Mutating a minibinder against the TLR9 TIR domain

A tryptophan lies beside a phenylalanine at one end of this site on the TIR domain of human Toll-like receptor 9. Much of the remaining surface is helical and rich in leucine and arginine. The binder is a 73-residue minibinder with three helices.

Target sequence: LPYDAFVVFDKTQSAVADWVYNELRGQLEECRGRWALRLCLEERDWLPGKTLFENLWASVYGSRKTLFVLAHTDRVSGLLRASFLLAQQRLLEDRKDVVVLVILSPDGRRSRYVRLRQRLCRQSVLLWPHQPSGQRSFWAQLGMAL

Starting binder: GEGMTEVERLVDRLFANAEFRVYYDASRAIYSFLRRIPPSDGDAEAILPASVEILEYLLDKGLAAVLDPDDDD

In silico complex, binder last:
Amino acid sequence: LPYDAFVVFDKTQSAVADWVYNELRGQLEECRGRWALRLCLEERDWLPGKTLFENLWASVYGSRKTLFVLAHTDRVSGLLRASFLLAQQRLLEDRKDVVVLVILSPDGRRSRYVRLRQRLCRQSVLLWPHQPSGQRSFWAQLGMAL
Amino acid sequence: GEGMTEVERLVDRLFANAEFRVYYDASRAIYSFLRRIPPSDGDAEAILPASVEILEYLLDKGLAAVLDPDDDD
Repeated sequence: LPYDAFVVFDKTQSAVADWVYNELRGQLEECRGRWALRLCLEERDWLPGKTLFENLWASVYGSRKTLFVLAHTDRVSGLLRASFLLAQQRLLEDRKDVVVLVILSPDGRRSRYVRLRQRLCRQSVLLWPHQPSGQRSFWAQLGMAL
Repeated sequence: GEGMTEVERLVDRLFANAEFRVYYDASRAIYSFLRRIPPSDGDAEAILPASVEILEYLLDKGLAAVLDPDDDD
């Protein structure tokens, strides 16, 4: 597969986008951390000449896992909703936990949308520790989950 | 127990339920349709949001039929 993880997040939430492009990429894709994963990112890797569904399909089925980065989920973006449905399709077909959830903020855990769906991937839900002391363990756990 | 993983047991439990199978059959049909729409078809961009609404409704019904409501909190 061309990618290890398709990273799904609400790009209208600037704090989430900053975390993805600065922290996640640095730790998992760039050589700052111990991982050299191939990430699929919409704004970098999607082709403008393809339909939204073509890019989404290629991202989900072309990645070993689909990683959701969630913060404020009382309103859930259309891309997140479509991505979760398609990643669930892979989970059902492969009978494997191909979905990983990262929750950046405490209110993300309280979302009704997230609570129901995380029951389909309970072993692969990780909470971002905002204190620096827990972040090294977080990156090790995330890299192992992917 | 057997040597089955937690996700394998979950998948088996989901497919044993008729409401969830409605979701799954619909999802297969809708994704098959979406994959056949040519890139030049202007309707392709409008169909995906509508498909998401339908599939999430069916998924939520199927999950509610299988998963313990008391585990939602």

All structures and binding outcomes here are computed predictions, and none comes from an experiment. Each step mutates the parent sequence, meaning the best design so far, and mutations carry forward only where stated. Mutated positions always belong to the binder.

1. The mutation is D to N at position 12, where the helix 1 aspartate forms a salt bridge with target R95. Introducing it leaves predicted affinity about the same. N12 hydrogen-bonds to that arginine, so a neutral polar partner seems sufficient.

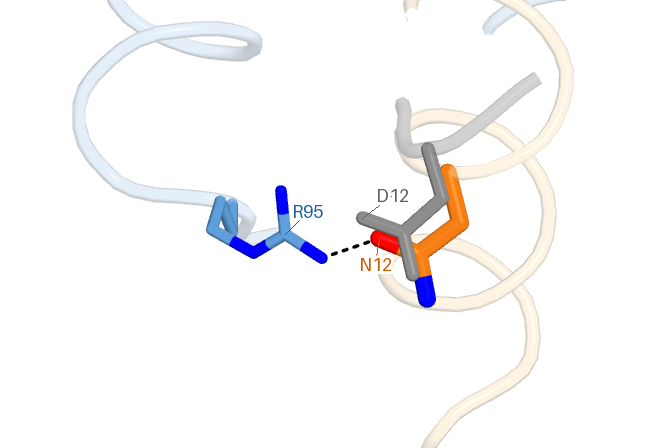
D to N at position 12, with the old side chain gray, the new one orange and target R95 blue. Here and below, any dashes link polar atoms that lie close in one sampled model; the text counts only contacts that most of the models share.

2. Next is L to F at position 48, in helix 3, where leucine rests against target L52 and F53. The modelled complex appears as stable as the parent's. F48 also reaches target L56 and A82, but leucine apparently supplies enough hydrophobic contact already.

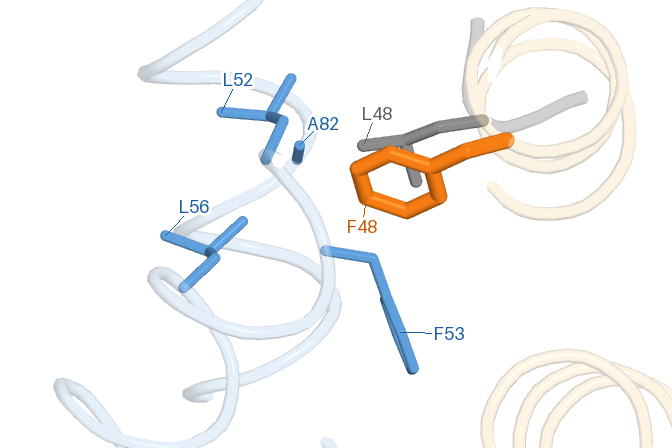
L to F at position 48, with target L52, F53, L56 and A82.

3. This step pairs L to Y at position 10 with F to T at position 20. The old residues touch target L120 and L92, respectively. Together, the mutations greatly loosen predicted binding, and the binder has no reliable placement on the target. Disrupted hydrophobic packing is a plausible cause, though neither mutation can be singled out.

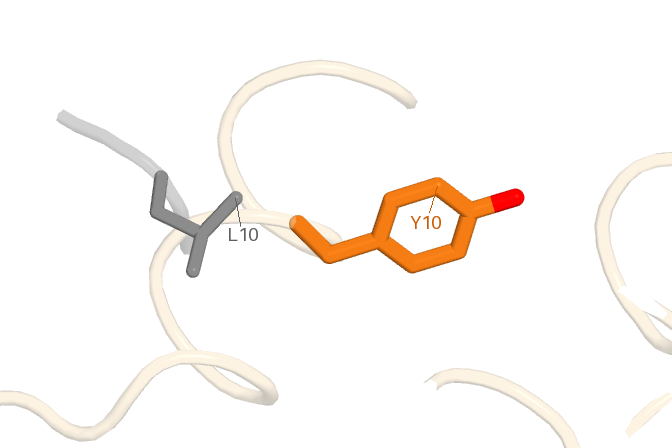
L to Y at position 10, with the old binder overlaid on the new pose and no target residue near enough to draw.

4. Here E to A at position 8 comes with S to M at position 27. E8 lies against target R95, and S27 hydrogen-bonds to target Q89. Introducing both probably decreases predicted affinity. Each keeps its neighbor, but methionine gives up the hydrogen bond and binder Y24 leaves target L92, either of which could matter.

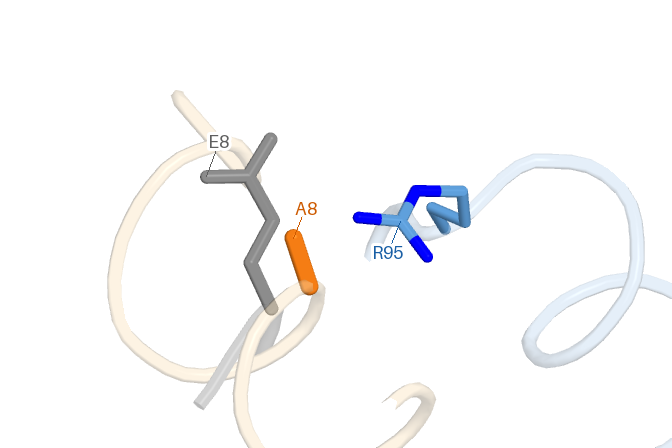
E to A at position 8, with target R95.

5. The mutation is V to I at position 52, where helix 3 meets target R81, A82 and L85. Carrying it, the complex is predicted to be about as stable as before. I52 touches the same residues, so the extra carbon seems to add little by itself.

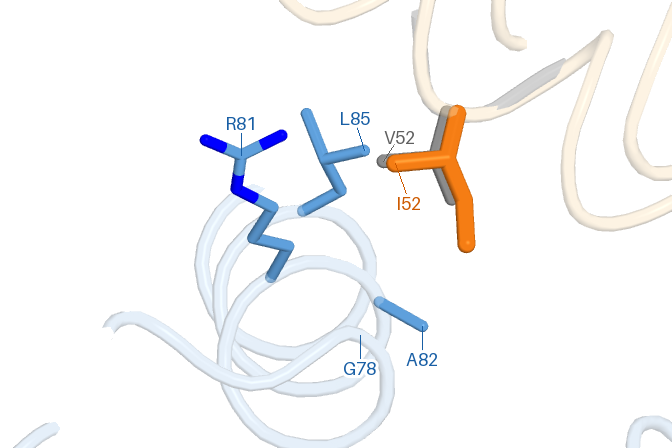
V to I at position 52, with target G78, R81, A82 and L85.

6. V to I at position 52 returns alongside D to G at position 68, a tail residue that only grazes target R119. Engineered into the parent sequence, the pair tightens predicted binding, and both carry forward. I52 adds target G78 to its contacts, and G68 makes a backbone hydrogen bond to target R119. Since isoleucine alone is neutral, glycine likely matters, alone or in combination, perhaps by letting the tail bend toward the target.

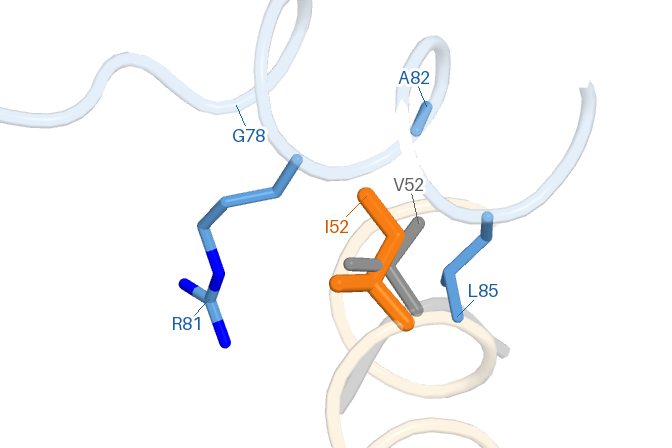
V to I at position 52 in the double mutant, with target G78, R81, A82 and L85.

7. Y to Q at position 31 replaces a helix 2 ring lying across target F53, L86 and Q89. Computed affinity is essentially unchanged. Q31 keeps those neighbors, suggesting that reach matters more than aromaticity.

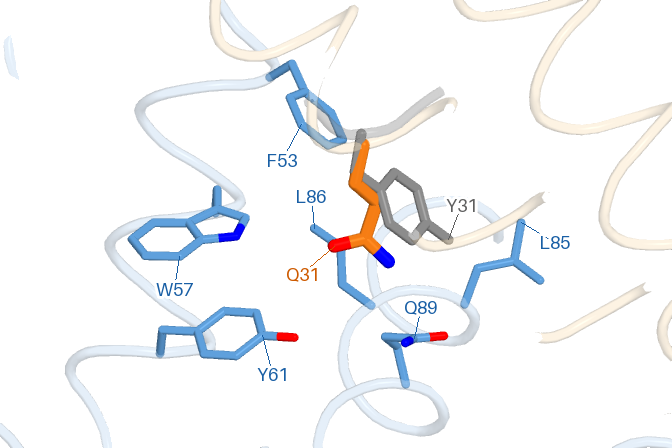
Y to Q at position 31, with target residues including F53, L86 and Q89.

8. P to F at position 49 changes a helix 3 residue with no consistent target contact. The modelled complex appears more stable, and F49 joins the parent sequence. Its ring sits against target L52 and G78, while binder E45 also meets that leucine. Glycine's lack of a side chain plausibly leaves room for the ring, and removing proline may also steady the helix.

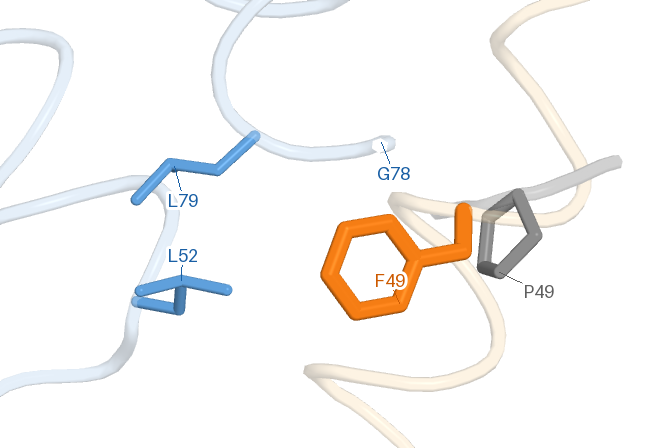
P to F at position 49, with target L52, G78 and L79.

9. This step combines R to W at position 35 and E to Y at position 56. R35 leans on target F53 and W57, while E56 forms a salt bridge with target R81 and touches target L85. The pair loosens predicted binding. W35 adds contact with target E54, and Y56 trades the salt bridge for a hydrogen bond to the arginine's backbone. Lost charge pairing may contribute, but the effects are not separated here.

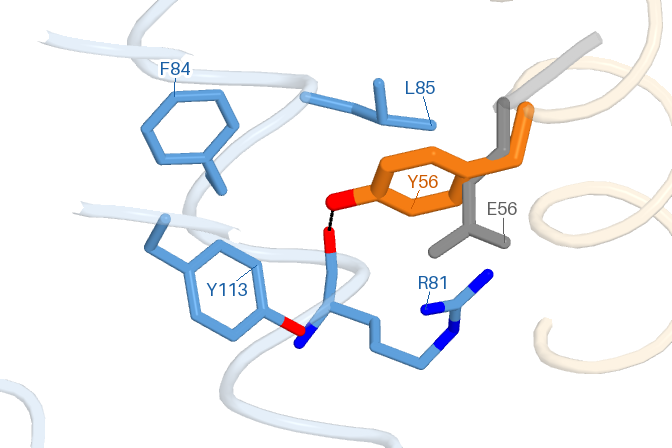
E to Y at position 56, with target R81, F84, L85 and Y113.

10. L to N at position 10 accompanies E to P at position 53. L10 contacts target L120, whereas E53 only brushes target R81. Introducing both slightly increases predicted affinity, and both are kept. N10 stays against target L120 and hydrogen-bonds to its backbone, binder E6 gains contacts along target L120 to R122, and P53 remains peripheral. The new polar contacts may explain the gain, although neither mutation is tested alone.

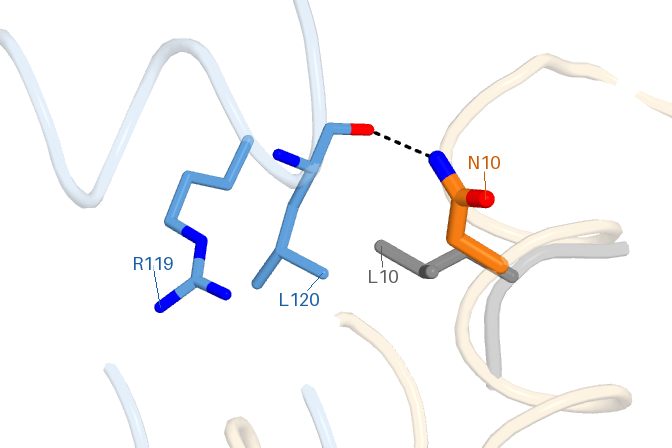
L to N at position 10, with target R119 and L120.

11. Helix 2 receives Y to H at position 24 and L to M at position 34. Y24 touches target Q89 and L92, and L34 touches target F53. The complex's predicted stability stays about level. M34 keeps its partner, while H24 and binder R28 engage target E93, possibly offsetting the lost tyrosine packing.

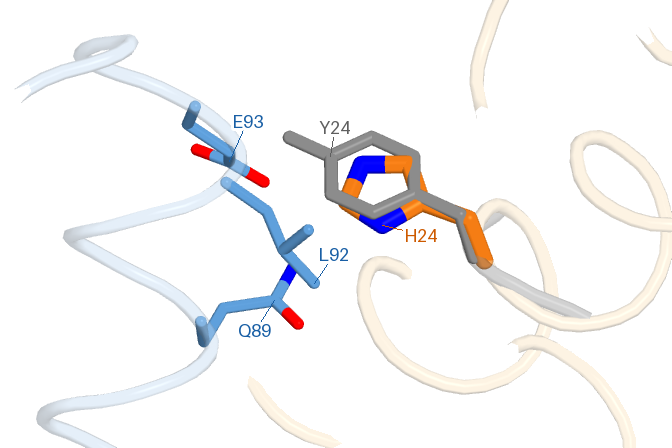
Y to H at position 24, with target Q89, L92 and E93.

12. L to W at position 63 enlarges a helix 3 residue that meets target L116. The mutation preserves predicted binding. W63 spreads onto target Q88, R119 and L120 as well, but binder L59 loses target Q88, so the ring may largely redistribute contact.

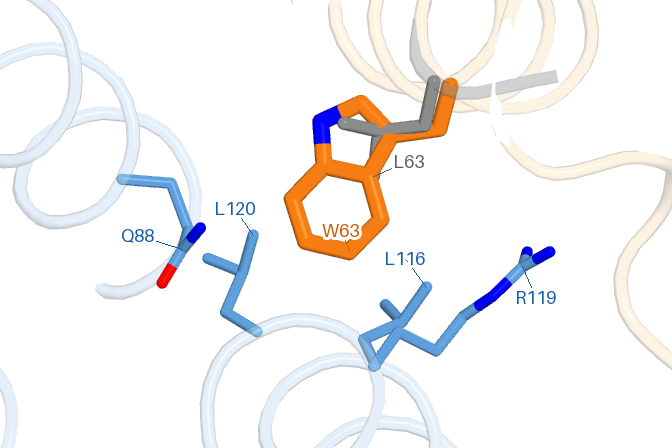
L to W at position 63, with target Q88, L116, R119 and L120.

13. Next come E to D at position 8 and L to E at position 63. E8 now has a salt bridge to target R95, and L63 touches target L116. Introducing the pair leaves expected affinity about the same. D8 hardly reaches the target, and E63 hydrogen-bonds to target Q88. Both positions seem tolerant.

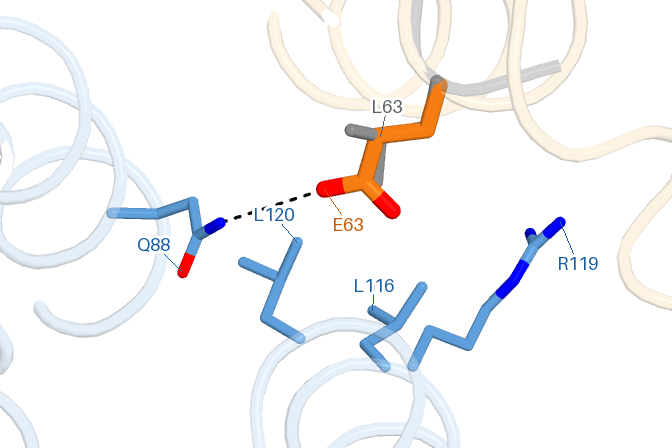
L to E at position 63, with target Q88, L116, R119 and L120.

14. E to A at position 8, this time alone, removes that same salt bridge to target R95. The modelled complex appears as stable as the parent's. A8 scarcely meets the arginine, which binder D12 may satisfy well enough. This hints that M27 is the liability in step 4, though the parent sequence differs.

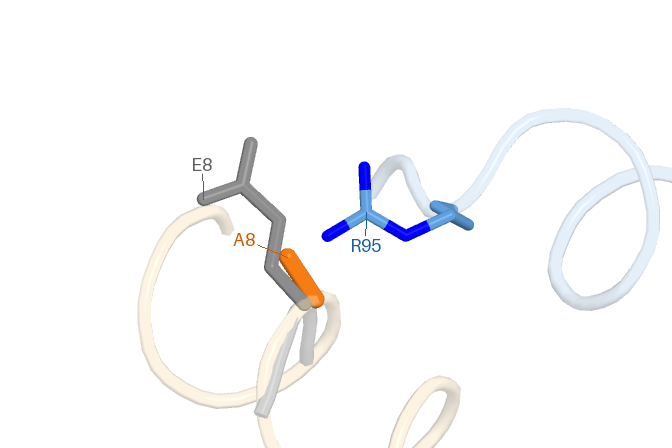
E to A at position 8, with target R95.

15. V to L at position 7 is paired with Y to K at position 31. V7 nestles among target L91, K96, D97 and C121, and Y31 spans target F53, L85, L86 and Q89. The mutations preserve predicted binding. L7 adds target L120, while K31 keeps the ring's neighbors and hydrogen-bonds to target Q89. Like glutamine, lysine seems long enough to substitute.

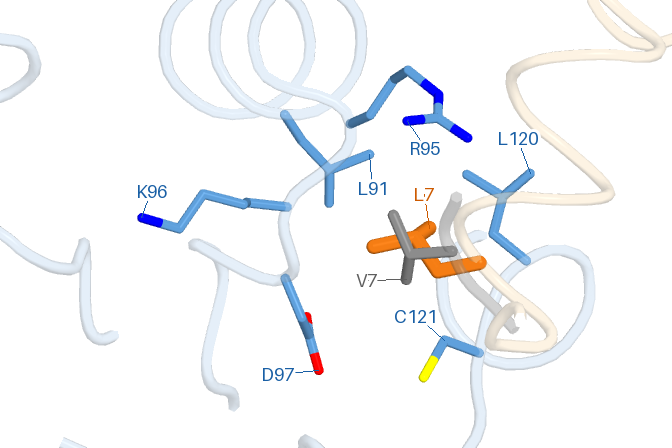
V to L at position 7, with target L91, R95, K96, D97, L120 and C121.

16. This step makes V to A at position 11 and L to F at position 67. V11 touches target L92 and R95, while L67 lies against target R119 and makes a backbone hydrogen bond to it. Predicted affinity decreases slightly. A11 retains only the leucine, and F67 touches target R119 and L120 without the hydrogen bond. Either loss could be responsible.

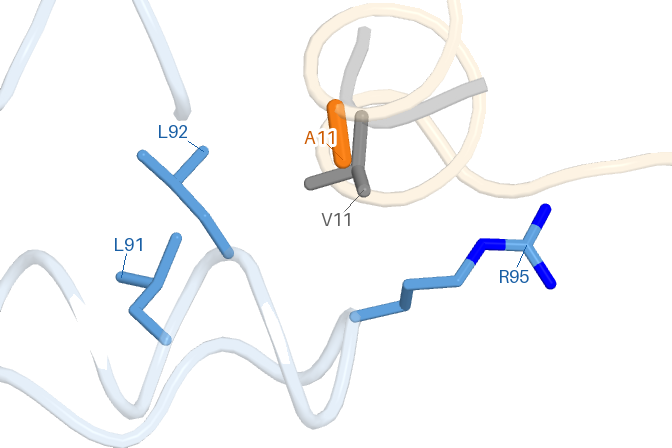
V to A at position 11, with target L91, L92 and R95.

17. R to W at position 35 now comes alone. In this parent sequence, R35 lies on target F53 and W57 and forms a salt bridge with target E54. The modelled complex appears slightly less stable. W35 touches the same residues but has no charge, so arginine likely suits this aromatic and acidic patch better. The larger drop in step 9 suggests Y56 has its own cost.

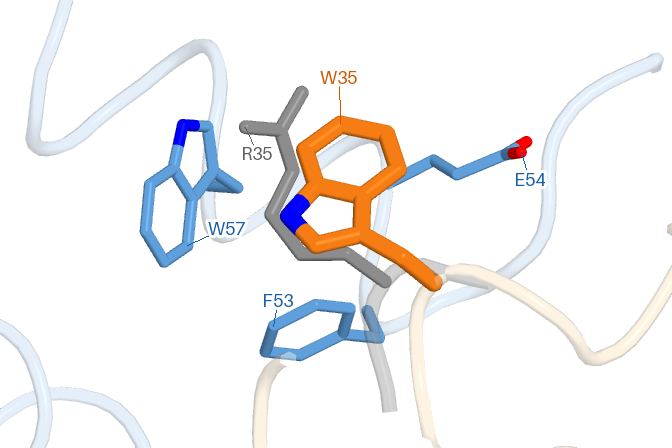
R to W at position 35, with target F53, E54 and W57.

18. I to Q at position 52 comes with L to Q at position 67. I52 covers target G78, R81 and A82, and L67 rests on target R119. Together they loosen predicted binding. Q52 exchanges target G78 for L85, while Q67 keeps the backbone hydrogen bond but loses the packing. One or both positions probably prefer a nonpolar side chain.

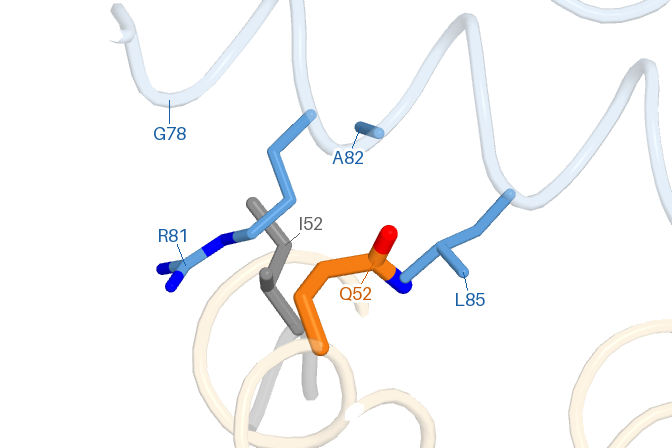
I to Q at position 52, with target G78, R81, A82 and L85.

19. P to Q at position 53 and D to E at position 71 alter residues that only skim target R81 and R115, respectively. Introducing them leaves predicted affinity about unchanged. Neither new residue holds a lasting target contact, which suggests both positions are peripheral.

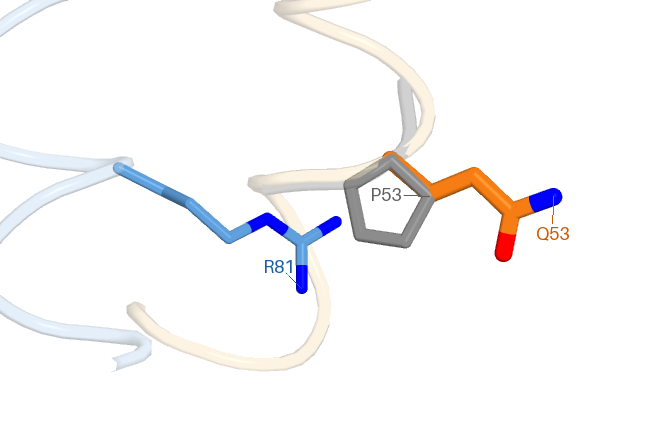
P to Q at position 53, with target R81.

The best design overall comes from step 10 and carries N10, F49, I52, P53 and G68. It is predicted to bind far better than the start, with a confidently modelled interface.

Final binder: GEGMTEVERNVDRLFANAEFRVYYDASRAIYSFLRRIPPSDGDAEAILFASIPILEYLLDKGLAAVLGPDDDD

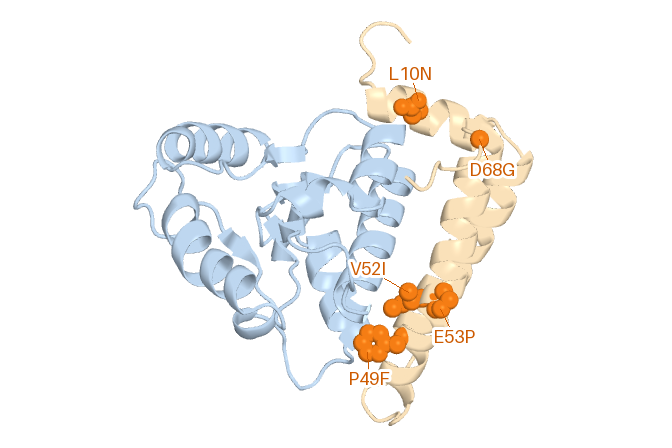
The final complex, with the target pale blue, the binder pale orange and side chains that differ from the start as orange spheres.

For this target, the predictions favor a hydrophobic binder face edged with complementary charges. On helix 3, that means an aromatic ring at 49 against target L52 and G78, with nonpolar residues at 48 and 52. Binder V7, V11, F15 and F20 cover the area around target L91 and L92. Position 31 accepts varied long side chains, and asparagine at 10 can bond to the backbone of target L120. At the edges, the predictions favor arginine at 35 beside target E54 and W57, glutamate at 56 facing target R81, and L67 followed by glycine near target R119.

Binder positions 8, 12, 53 and 63 appear forgiving, and extra bulk at 48 or 63 brings no predicted benefit. The predictions mildly disfavor tryptophan at 35. On evidence from paired mutations only, they also argue against tyrosine at 56, glutamines at 52 and 67, A11 with F67 (slightly), possibly methionine at 27, and above all Y10 with T20.